# Varying a nanobody against a Polymorphobacter superoxide dismutase family protein

The target is a superoxide dismutase family protein from Polymorphobacter multimanifer.

Target sequence: MRALLPLLLVLSGCAADRATSLGKVGGEAPRLVLTTPLVATNGATIGEAVLTEVASVDRIFIRAKGLPAGRHPVTIHAVARCSGDGFADAGAELPGVLPPIEAESDGRADLFADLPAPRLRGAADARLDADGMALIVRVAGQPIGCAAFRAR

Starting nanobody, numbered sequentially rather than by an antibody scheme: EVQLVESGGGLVQAGGFLRLSCELRGSTSSTTAAAWFRQAPGKEREFVAGMFGITIAAEFVKGRFTISRDNAKSTVYLQMSSLKPEDTAIYFCARGKEDDYFSYDEDDLYWGRGTQVTVSS

Predicted structure:
Amino acid sequence: MRALLPLLLVLSGCAADRATSLGKVGGEAPRLVLTTPLVATNGATIGEAVLTEVASVDRIFIRAKGLPAGRHPVTIHAVARCSGDGFADAGAELPGVLPPIEAESDGRADLFADLPAPRLRGAADARLDADGMALIVRVAGQPIGCAAFRAR
Amino acid sequence: EVQLVESGGGLVQAGGFLRLSCELRGSTSSTTAAAWFRQAPGKEREFVAGMFGITIAAEFVKGRFTISRDNAKSTVYLQMSSLKPEDTAIYFCARGKEDDYFSYDEDDLYWGRGTQVTVSS
């Protein structure tokens, strides 16, 4: 399934924010942008995850809905696959510490962070090599969301 | 055959506004990744803003530009406000050939021919 942006049609000079996506992130200009849905264990889309490559760093953006208020861990996994019990097919957790995704009382949650080494591309150990990568969001120890970035 | 057609450029005084349009014609596949780049004389092309599930904007934009789209017209817009002379450039639209992937370094983008924006002091 192709990832679709949840965009609203703007037909007659209306404000642009009604047709655009979920947020703005400044900083260095990206040379690579990958986007994929964040899916729940039942396959429903609960958000989006975006990876960007800039000259000096790689970055991750996650936006989700329906999370309980608080800080929730996000982990990096070896395989771009969000199937299996508890997203087990995403494979082993890889090194690299991400800050938690932070959810507000209304369930909206955001994470914006630098992606730790290795880089997305350009090295023998690049993350977007043969198996891609996945991100898993956990609430109270339970995997509840997964985003898969296929190899490129 | 796929074409991206930019329009809406022109001459405007500092502090003014413009809306650029980028229409995708002839596409046989859906694509949602879209971005605007600009190139001033003697400079390299630089990223301005894009929509990739979320909106990403260059730091120099600082909220002055808004990106949106109209799916019925296969068109992406860049609404520019508080324009400055340093915004003078040719503005290019780029659309990803795949929904979930956008790479400036690879031949995976459709590019428009560009539209000139000139901001006078």

Every structure and outcome here is computed by a model, not measured in an assay.

## 1. Y101S

The binder's Tyr101, in CDR3, lies against the target's Leu32, Leu34 and Arg152. Swapping it for serine leaves predicted binding about the same, so the starting design remains the baseline. The pose shifts and Ser101 hydrogen-bonds to Arg152, which may offset the lost ring contacts.

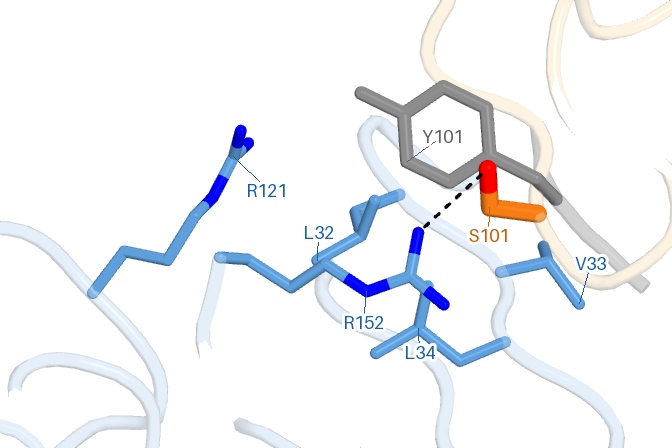
Y101S beside the target's Leu32, Leu34 and Arg152, with the old side chain gray, the new one orange and target residues blue. Each close-up shows one of several predicted models, with close polar atoms joined by dashes; some don't hold up in repeat predictions, and the text doesn't count them.

## 2. Y104D

In CDR3, Tyr104 rests on the target's Arg31 and shares a backbone hydrogen bond with it. Aspartate here is predicted to boost binding, and this variant becomes the baseline.

Asp104 keeps both contacts. As the pose adjusts, the binder's Phe102 settles onto the target's Val33, while salt bridges to the target's Arg121 and Arg150 disappear. A negative charge beside Arg31 plausibly helps, although no direct salt bridge appears between the two.

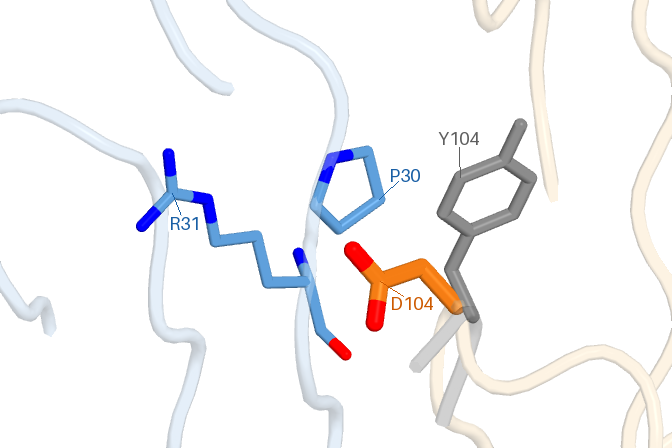
Y104D with the target's Pro30 and Arg31.

## 3. I54E

Ile54, in CDR2, sits on the target's Val50 and Phe61. A swap to glutamate is expected to hurt, and the baseline stands. In the shifted pose, Glu54 only grazes the target's Leu11, Glu48 and Arg63. A carboxylate is costly to strip of water, so it probably cannot replace a hydrocarbon on that hydrophobic patch.

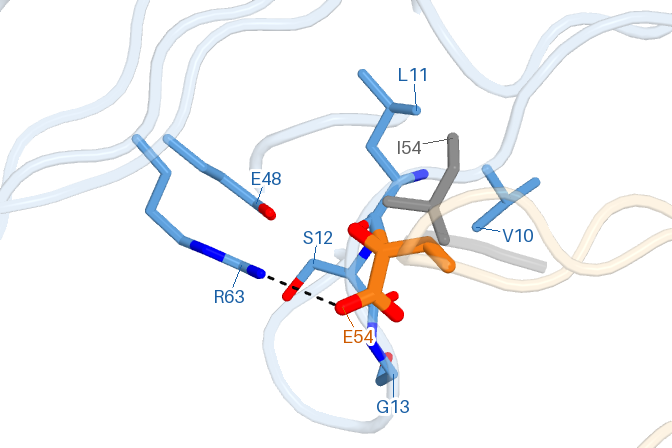
I54E near the target's Leu11, Glu48 and Arg63, with the old binder laid onto the new pose.

## 4. E98Y

The binder's Glu98, in CDR3, forms a salt bridge with the target's Arg152. With tyrosine instead, the design is about as likely to bind, by the model, and the swap is not kept. Tyr98 leans on the same arginine, and a shift in pose adds CDR2 contacts with the target's Gly27 and Pro30. Together these may compensate for the charge pair.

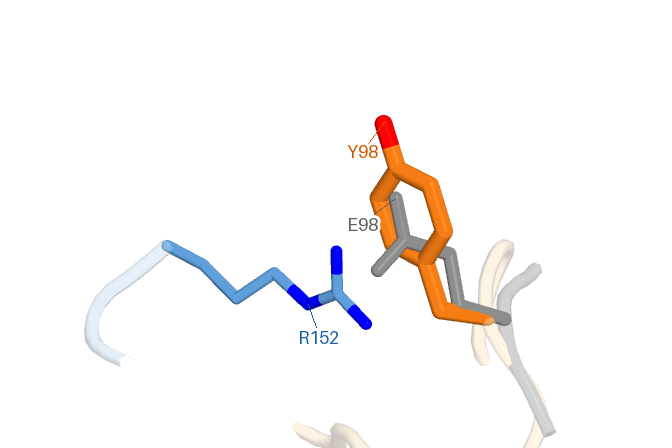
E98Y with the target's Arg152.

## 5. A57N

Ala57, in CDR2, only brushes the target's Leu22 and Val25. Asparagine makes little difference to predicted binding, so alanine stays. The pose moves, leaving Asn57 in equally faint contact with the target's Gly23 and Gly27. Neither side chain seems to contribute much.

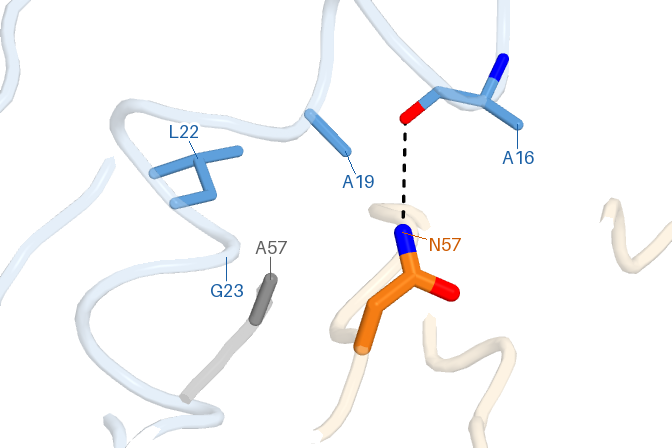
A57N near the target's Ala19, Leu22 and Gly23.

## 6. F52L

The ring of Phe52, in CDR2, presses on the target's Val33. Swapping it for leucine is predicted to boost binding greatly, giving a new baseline.

Leu52 touches both Val33 and Thr35 of the target. In the adjusted pose, the binder's Ile56 meets the target's Pro30, and Glu59 regains a backbone hydrogen bond with the target's Gly27. The binder's Asp100 leans on Thr35 but loses its salt bridge to Arg152. A compact, branched side chain probably fits this strand better than a ring, letting its neighbors settle too.

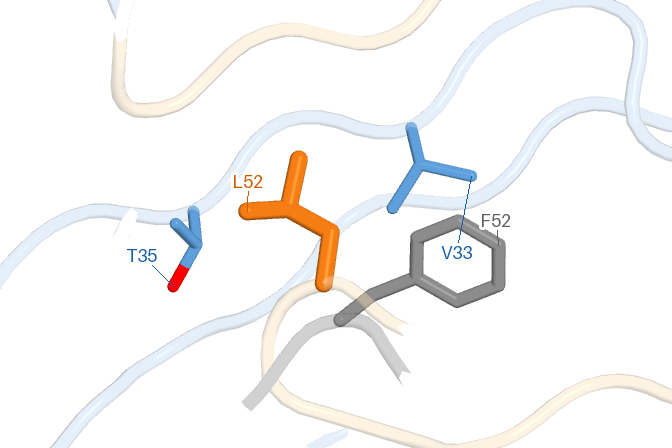
F52L with the target's Val33 and Thr35.

## 7. I54L, I56F and F102Y

In CDR2, Ile54 touches the target's Leu22, Val50 and Phe61, and Ile56 touches Pro30. In CDR3, Phe102 lies on the target's Pro30 and Val33, with a backbone hydrogen bond to the latter. Together, the three swaps are expected to help, and all enter the baseline.

Leu54 keeps Val50 and Phe61 while exchanging Leu22 for Gly23. Phe56 spreads across the target's Val25, Pro30, Val33 and Thr52, and Tyr102 adds the target's Leu32 to the earlier contacts. The binder's Ala57 also gains a backbone hydrogen bond to Gly27, though Asp100 loses some contact with Thr35. Fuller coverage of a largely hydrophobic surface is a likely reason, but no single swap can take the credit.

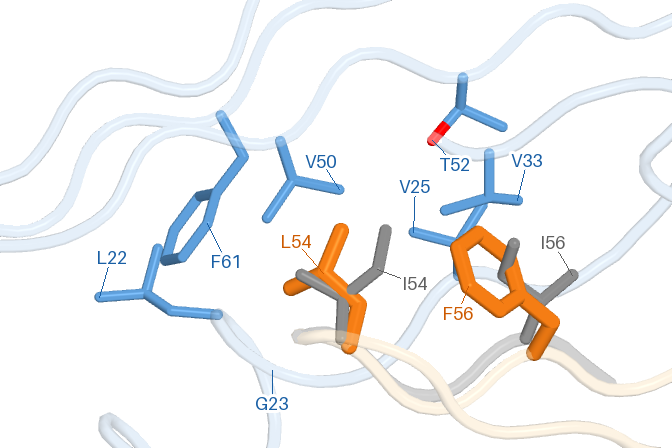
I54L and I56F among the target's Val25, Val33, Val50, Thr52 and Phe61.

## 8. L54E, A58I and D104Y

The binder's Leu54 covers the target's Gly23, Val50 and Phe61, while Ala58, also in CDR2, just reaches Gly27. The binder's Asp104 lies against the target's Arg31, bonded backbone to backbone. This variant is far less likely to bind, by the model, and is dropped.

The model cannot place it with confidence, so there are no new contacts to interpret. Glutamate at 54 and tyrosine at 104 each fared worse than the alternative earlier, making both suspects. The part played by Ile58 is unknown.

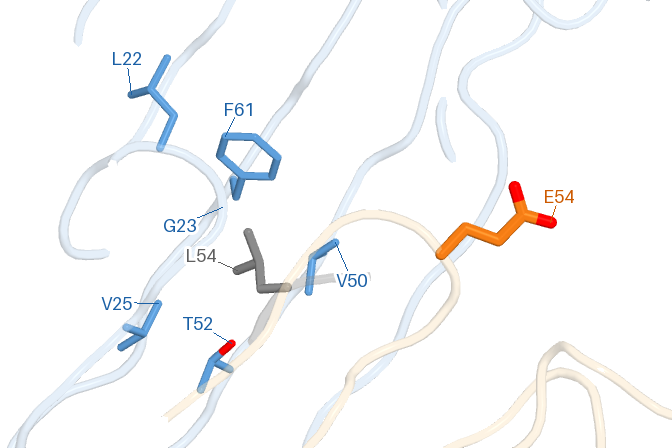
L54E near the target's Val50 and Phe61, with the variant laid onto the earlier design's pose.

## 9. L54H, E59R and D100F

Leu54 again starts on the target's Gly23, Val50 and Phe61. Glu59, in CDR2, contacts the target's Gly27 and bonds to its backbone, and Asp100, in CDR3, hydrogen-bonds to the target's Thr35 through both backbone and side chain. The combination is predicted to diminish binding sharply, so the baseline holds.

As the pose shifts, His54 leaves the hydrophobic patch for the target's Leu22. Arg59 still touches Gly27 but without the backbone bond, and Phe100 keeps its backbone bond while trading the other for nonpolar contact. The binder's Phe56 also loses the target's Thr52. Any of these losses could contribute.

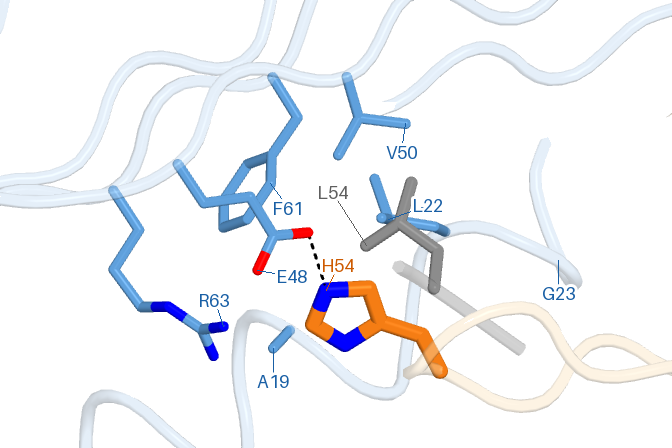
L54H with the target's Leu22, Val50 and Phe61.

## 10. L52M

The binder's Leu52 sits against the target's Val33 and Thr35. Methionine is expected to hurt, and leucine is retained. Met52 keeps both contacts and adds the target's Leu34, but the pose moves. The binder's Ala57 and Asp100 each lose a hydrogen bond, and Phe56 slips off the target's Thr52. The longer side chain seems to gain its reach at its neighbors' expense.

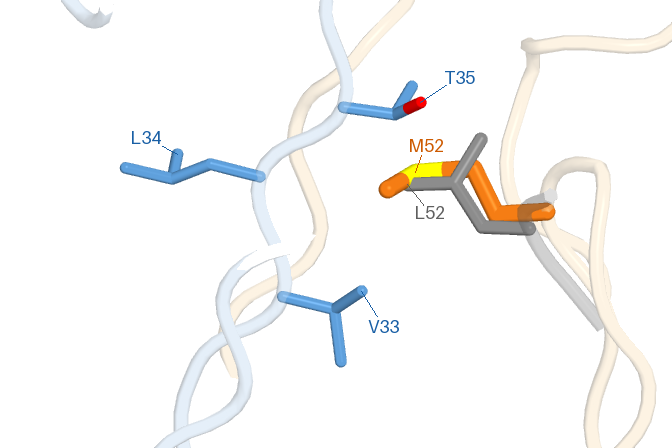
L52M with the target's Val33, Leu34 and Thr35, the old binder laid onto the new pose.

## 11. A57S

The binder's Ala57 now makes backbone hydrogen bonds with the target's Val25 and Gly27. Predicted binding hardly changes with serine, and the baseline stays. Ser57 preserves both bonds, which suggests that this position works mainly through its backbone.

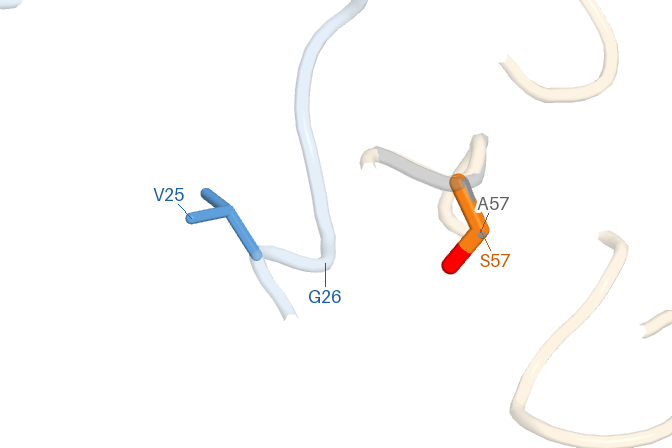
A57S beside the target's Val25 and Gly26.

## 12. F56Y

The binder's Phe56 spans the target's Val25, Pro30, Val33 and Thr52. Tyrosine is expected neither to help nor to hurt, so it is not carried forward. Tyr56 keeps these contacts and adds a hydrogen bond to Thr52, while the binder's Tyr102 picks up the target's Arg31. The new bond may merely repay the cost of taking a hydroxyl out of water.

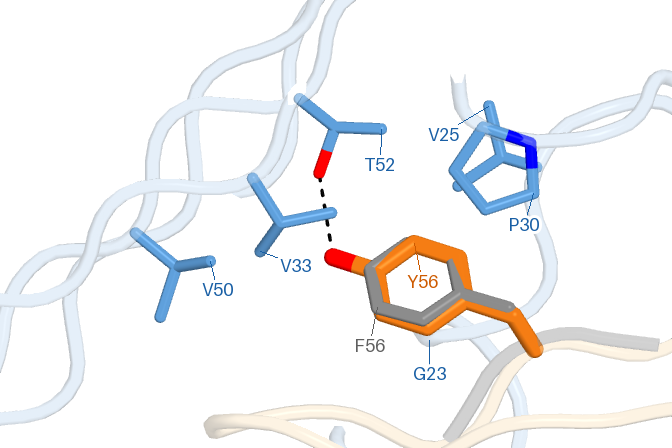
Y-for-F swap F56Y among the target's Val25, Pro30, Val33 and Thr52.

## 13. A58G

The binder's Ala58 has only a glancing contact with the target's Gly27. By the model, the glycine variant is much less likely to bind, and it is set aside. It adopts a different pose, with Gly58 just reaching the target's Thr20. The tiny lost contact does not explain this. Glycine's flexibility may instead loosen the stretch of CDR2 that pairs with the target's backbone.

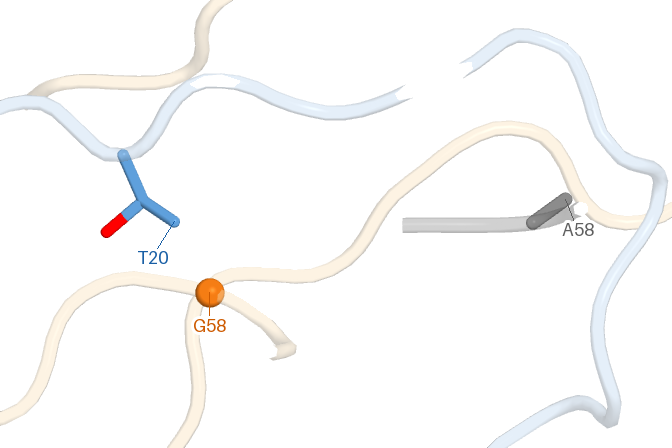
A58G near the target's Thr20, with the old binder laid onto the new pose.

## 14. D104R

The binder's Asp104 rests on the target's Arg31 and bonds to its backbone. Reversing the charge is predicted to diminish binding greatly, so aspartate remains. Arg104 retains both contacts but brings two positive charges close together. The pose shifts, and the binder's Glu59 loses its backbone bond to Gly27. Repulsion is the likely cause, consistent with the predicted order here: aspartate, then tyrosine, then arginine.

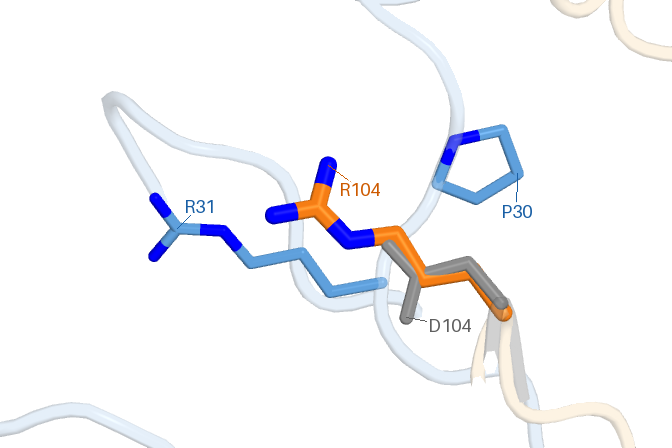
D104R with the target's Pro30 and Arg31, the old binder laid onto the new pose.

## 15. Y102L

The binder's Tyr102 covers the target's Pro30, Leu32 and Val33 and makes a backbone hydrogen bond with Val33. Leucine is expected to hurt badly, leaving the baseline unchanged. Of those contacts, Leu102 retains only the backbone bond. The binder's Ala57 and Asp100 each lose a hydrogen bond, and a restored salt bridge from Asp100 to Arg152 does not make up the difference. This spot seems to need the breadth of an aromatic ring.

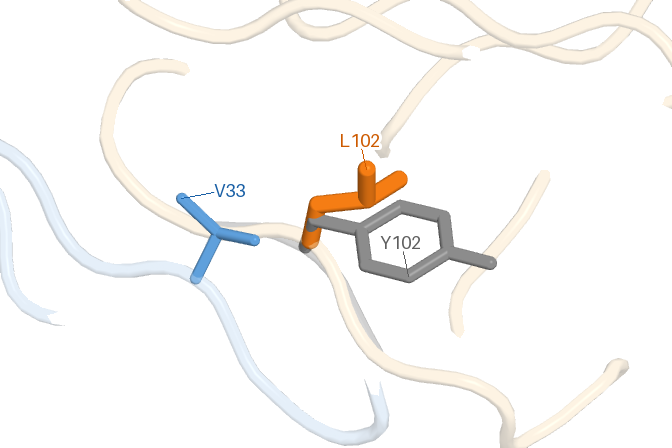
Y102L with the target's Val33, the old binder laid onto the new pose.

## 16. D100L

The binder's Asp100 holds the target's Thr35 through backbone and side-chain hydrogen bonds. With leucine, the model finds binding far less likely, and the swap is discarded. Leu100 loses both bonds and only skims the target's Leu32, Val33, Leu34 and Arg152. In the shifted pose, the binder's backbone bonds to Gly27 and the Glu98 salt bridge go too. Aspartate probably anchors CDR3 in a way that a nonpolar side chain cannot.

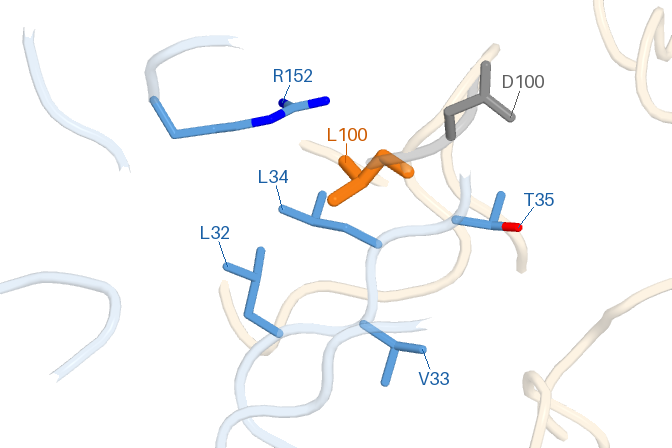
D100L with the target's Leu32, Val33, Leu34, Thr35 and Arg152.

## 17. T55Q, F56L and S103W

In CDR2, Thr55 makes backbone hydrogen bonds with the target's Gly23 and Val25, and Phe56 covers Val25, Pro30, Val33 and Thr52. Ser103, in CDR3, scarcely meets the target's Arg31. A large drop in binding is predicted for these swaps together, and none is kept.

The pose shifts, leaving Gln55 grazing the target's Arg18 and Ala19 and Leu56 without a stable partner. The backbone bonds to Gly27 vanish. Trp103 now lies on Pro30 and Val33, where Phe56 used to sit, so it may displace CDR2, though the swaps' effects cannot be separated.

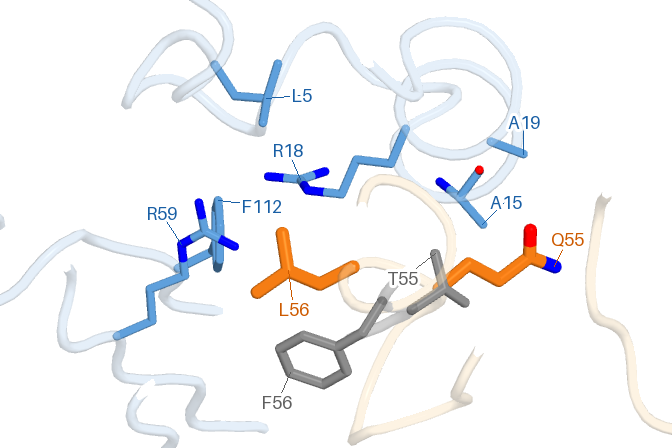
T55Q and F56L near the target's Arg18 and Ala19, with the old binder laid onto the new pose.

## 18. L52Y

In the baseline, the binder's Leu52 touches the target's Val33 and Thr35. Tyrosine is expected to hurt considerably and is not adopted. Like the original phenylalanine, Tyr52 rests only on Val33. The binder's Asp100 gives up its side-chain hydrogen bond to Thr35 and forms a salt bridge with Arg152. A ring again appears to fit less well than leucine.

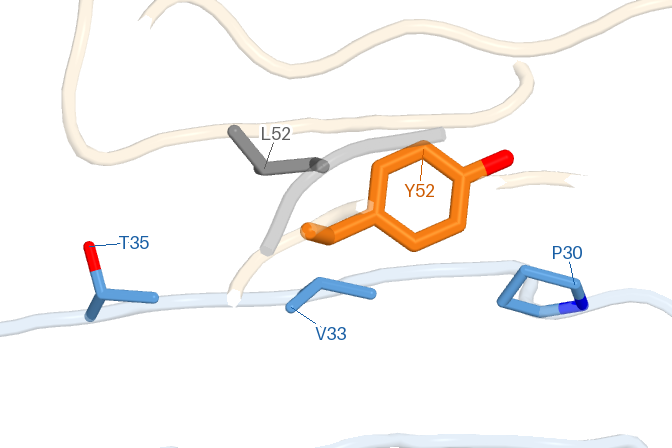
L52Y with the target's Pro30, Val33 and Thr35.

## The resulting design

The best design overall is variant 7, which carries F52L, I54L, I56F, F102Y and Y104D. By the model, it is far more likely to bind than the starting nanobody, and its interface is predicted with confidence.

Final sequence: EVQLVESGGGLVQAGGFLRLSCELRGSTSSTTAAAWFRQAPGKEREFVAGMLGLTFAAEFVKGRFTISRDNAKSTVYLQMSSLKPEDTAIYFCARGKEDDYYSDDEDDLYWGRGTQVTVSS

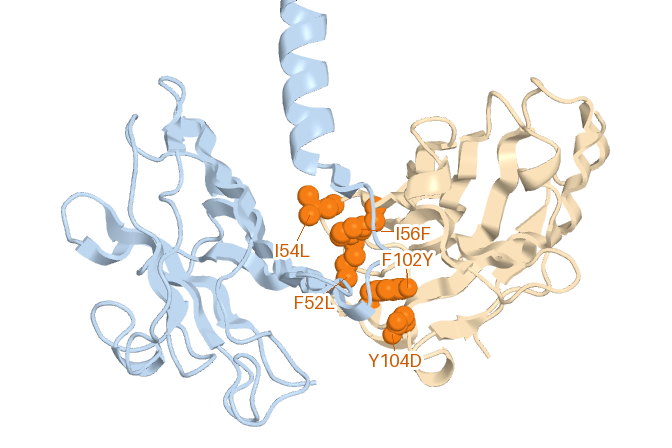
The whole final complex, with the target pale blue, the binder pale orange and side chains that differ from the start as orange spheres.

## What this target wants from a binder

The predictions favor backbone pairing along two stretches of the target. Binder positions 55, 57 and 59 in CDR2 bond to the target's Gly23, Val25 and Gly27, while 100, 102 and 104 in CDR3 bond to Thr35, Val33 and Arg31. The framework's Phe47 rests on the target's Ala29 and Pro30 in both the starting and final designs.

Between these stretches, the model prefers hydrophobic side chains of particular shapes. Position 52 does best with leucine against Val33 and Thr35, and position 54 suits leucine or isoleucine over Val50 and Phe61. Phenylalanine and tyrosine serve equally at 56, and 102 favors an aromatic ring over Pro30 and Val33. Aspartate is preferred at 100, beside Thr35, and at 104, beside Arg31. Positions 57, 98 and 101 tolerate the swaps tried.

The predictions argue against rings or methionine at 52, glutamate at 54, glycine at 58, leucine at 100 or 102, and a positive charge at 104. Above all, they disfavor swaps that gain a local contact while pulling the paired backbones apart.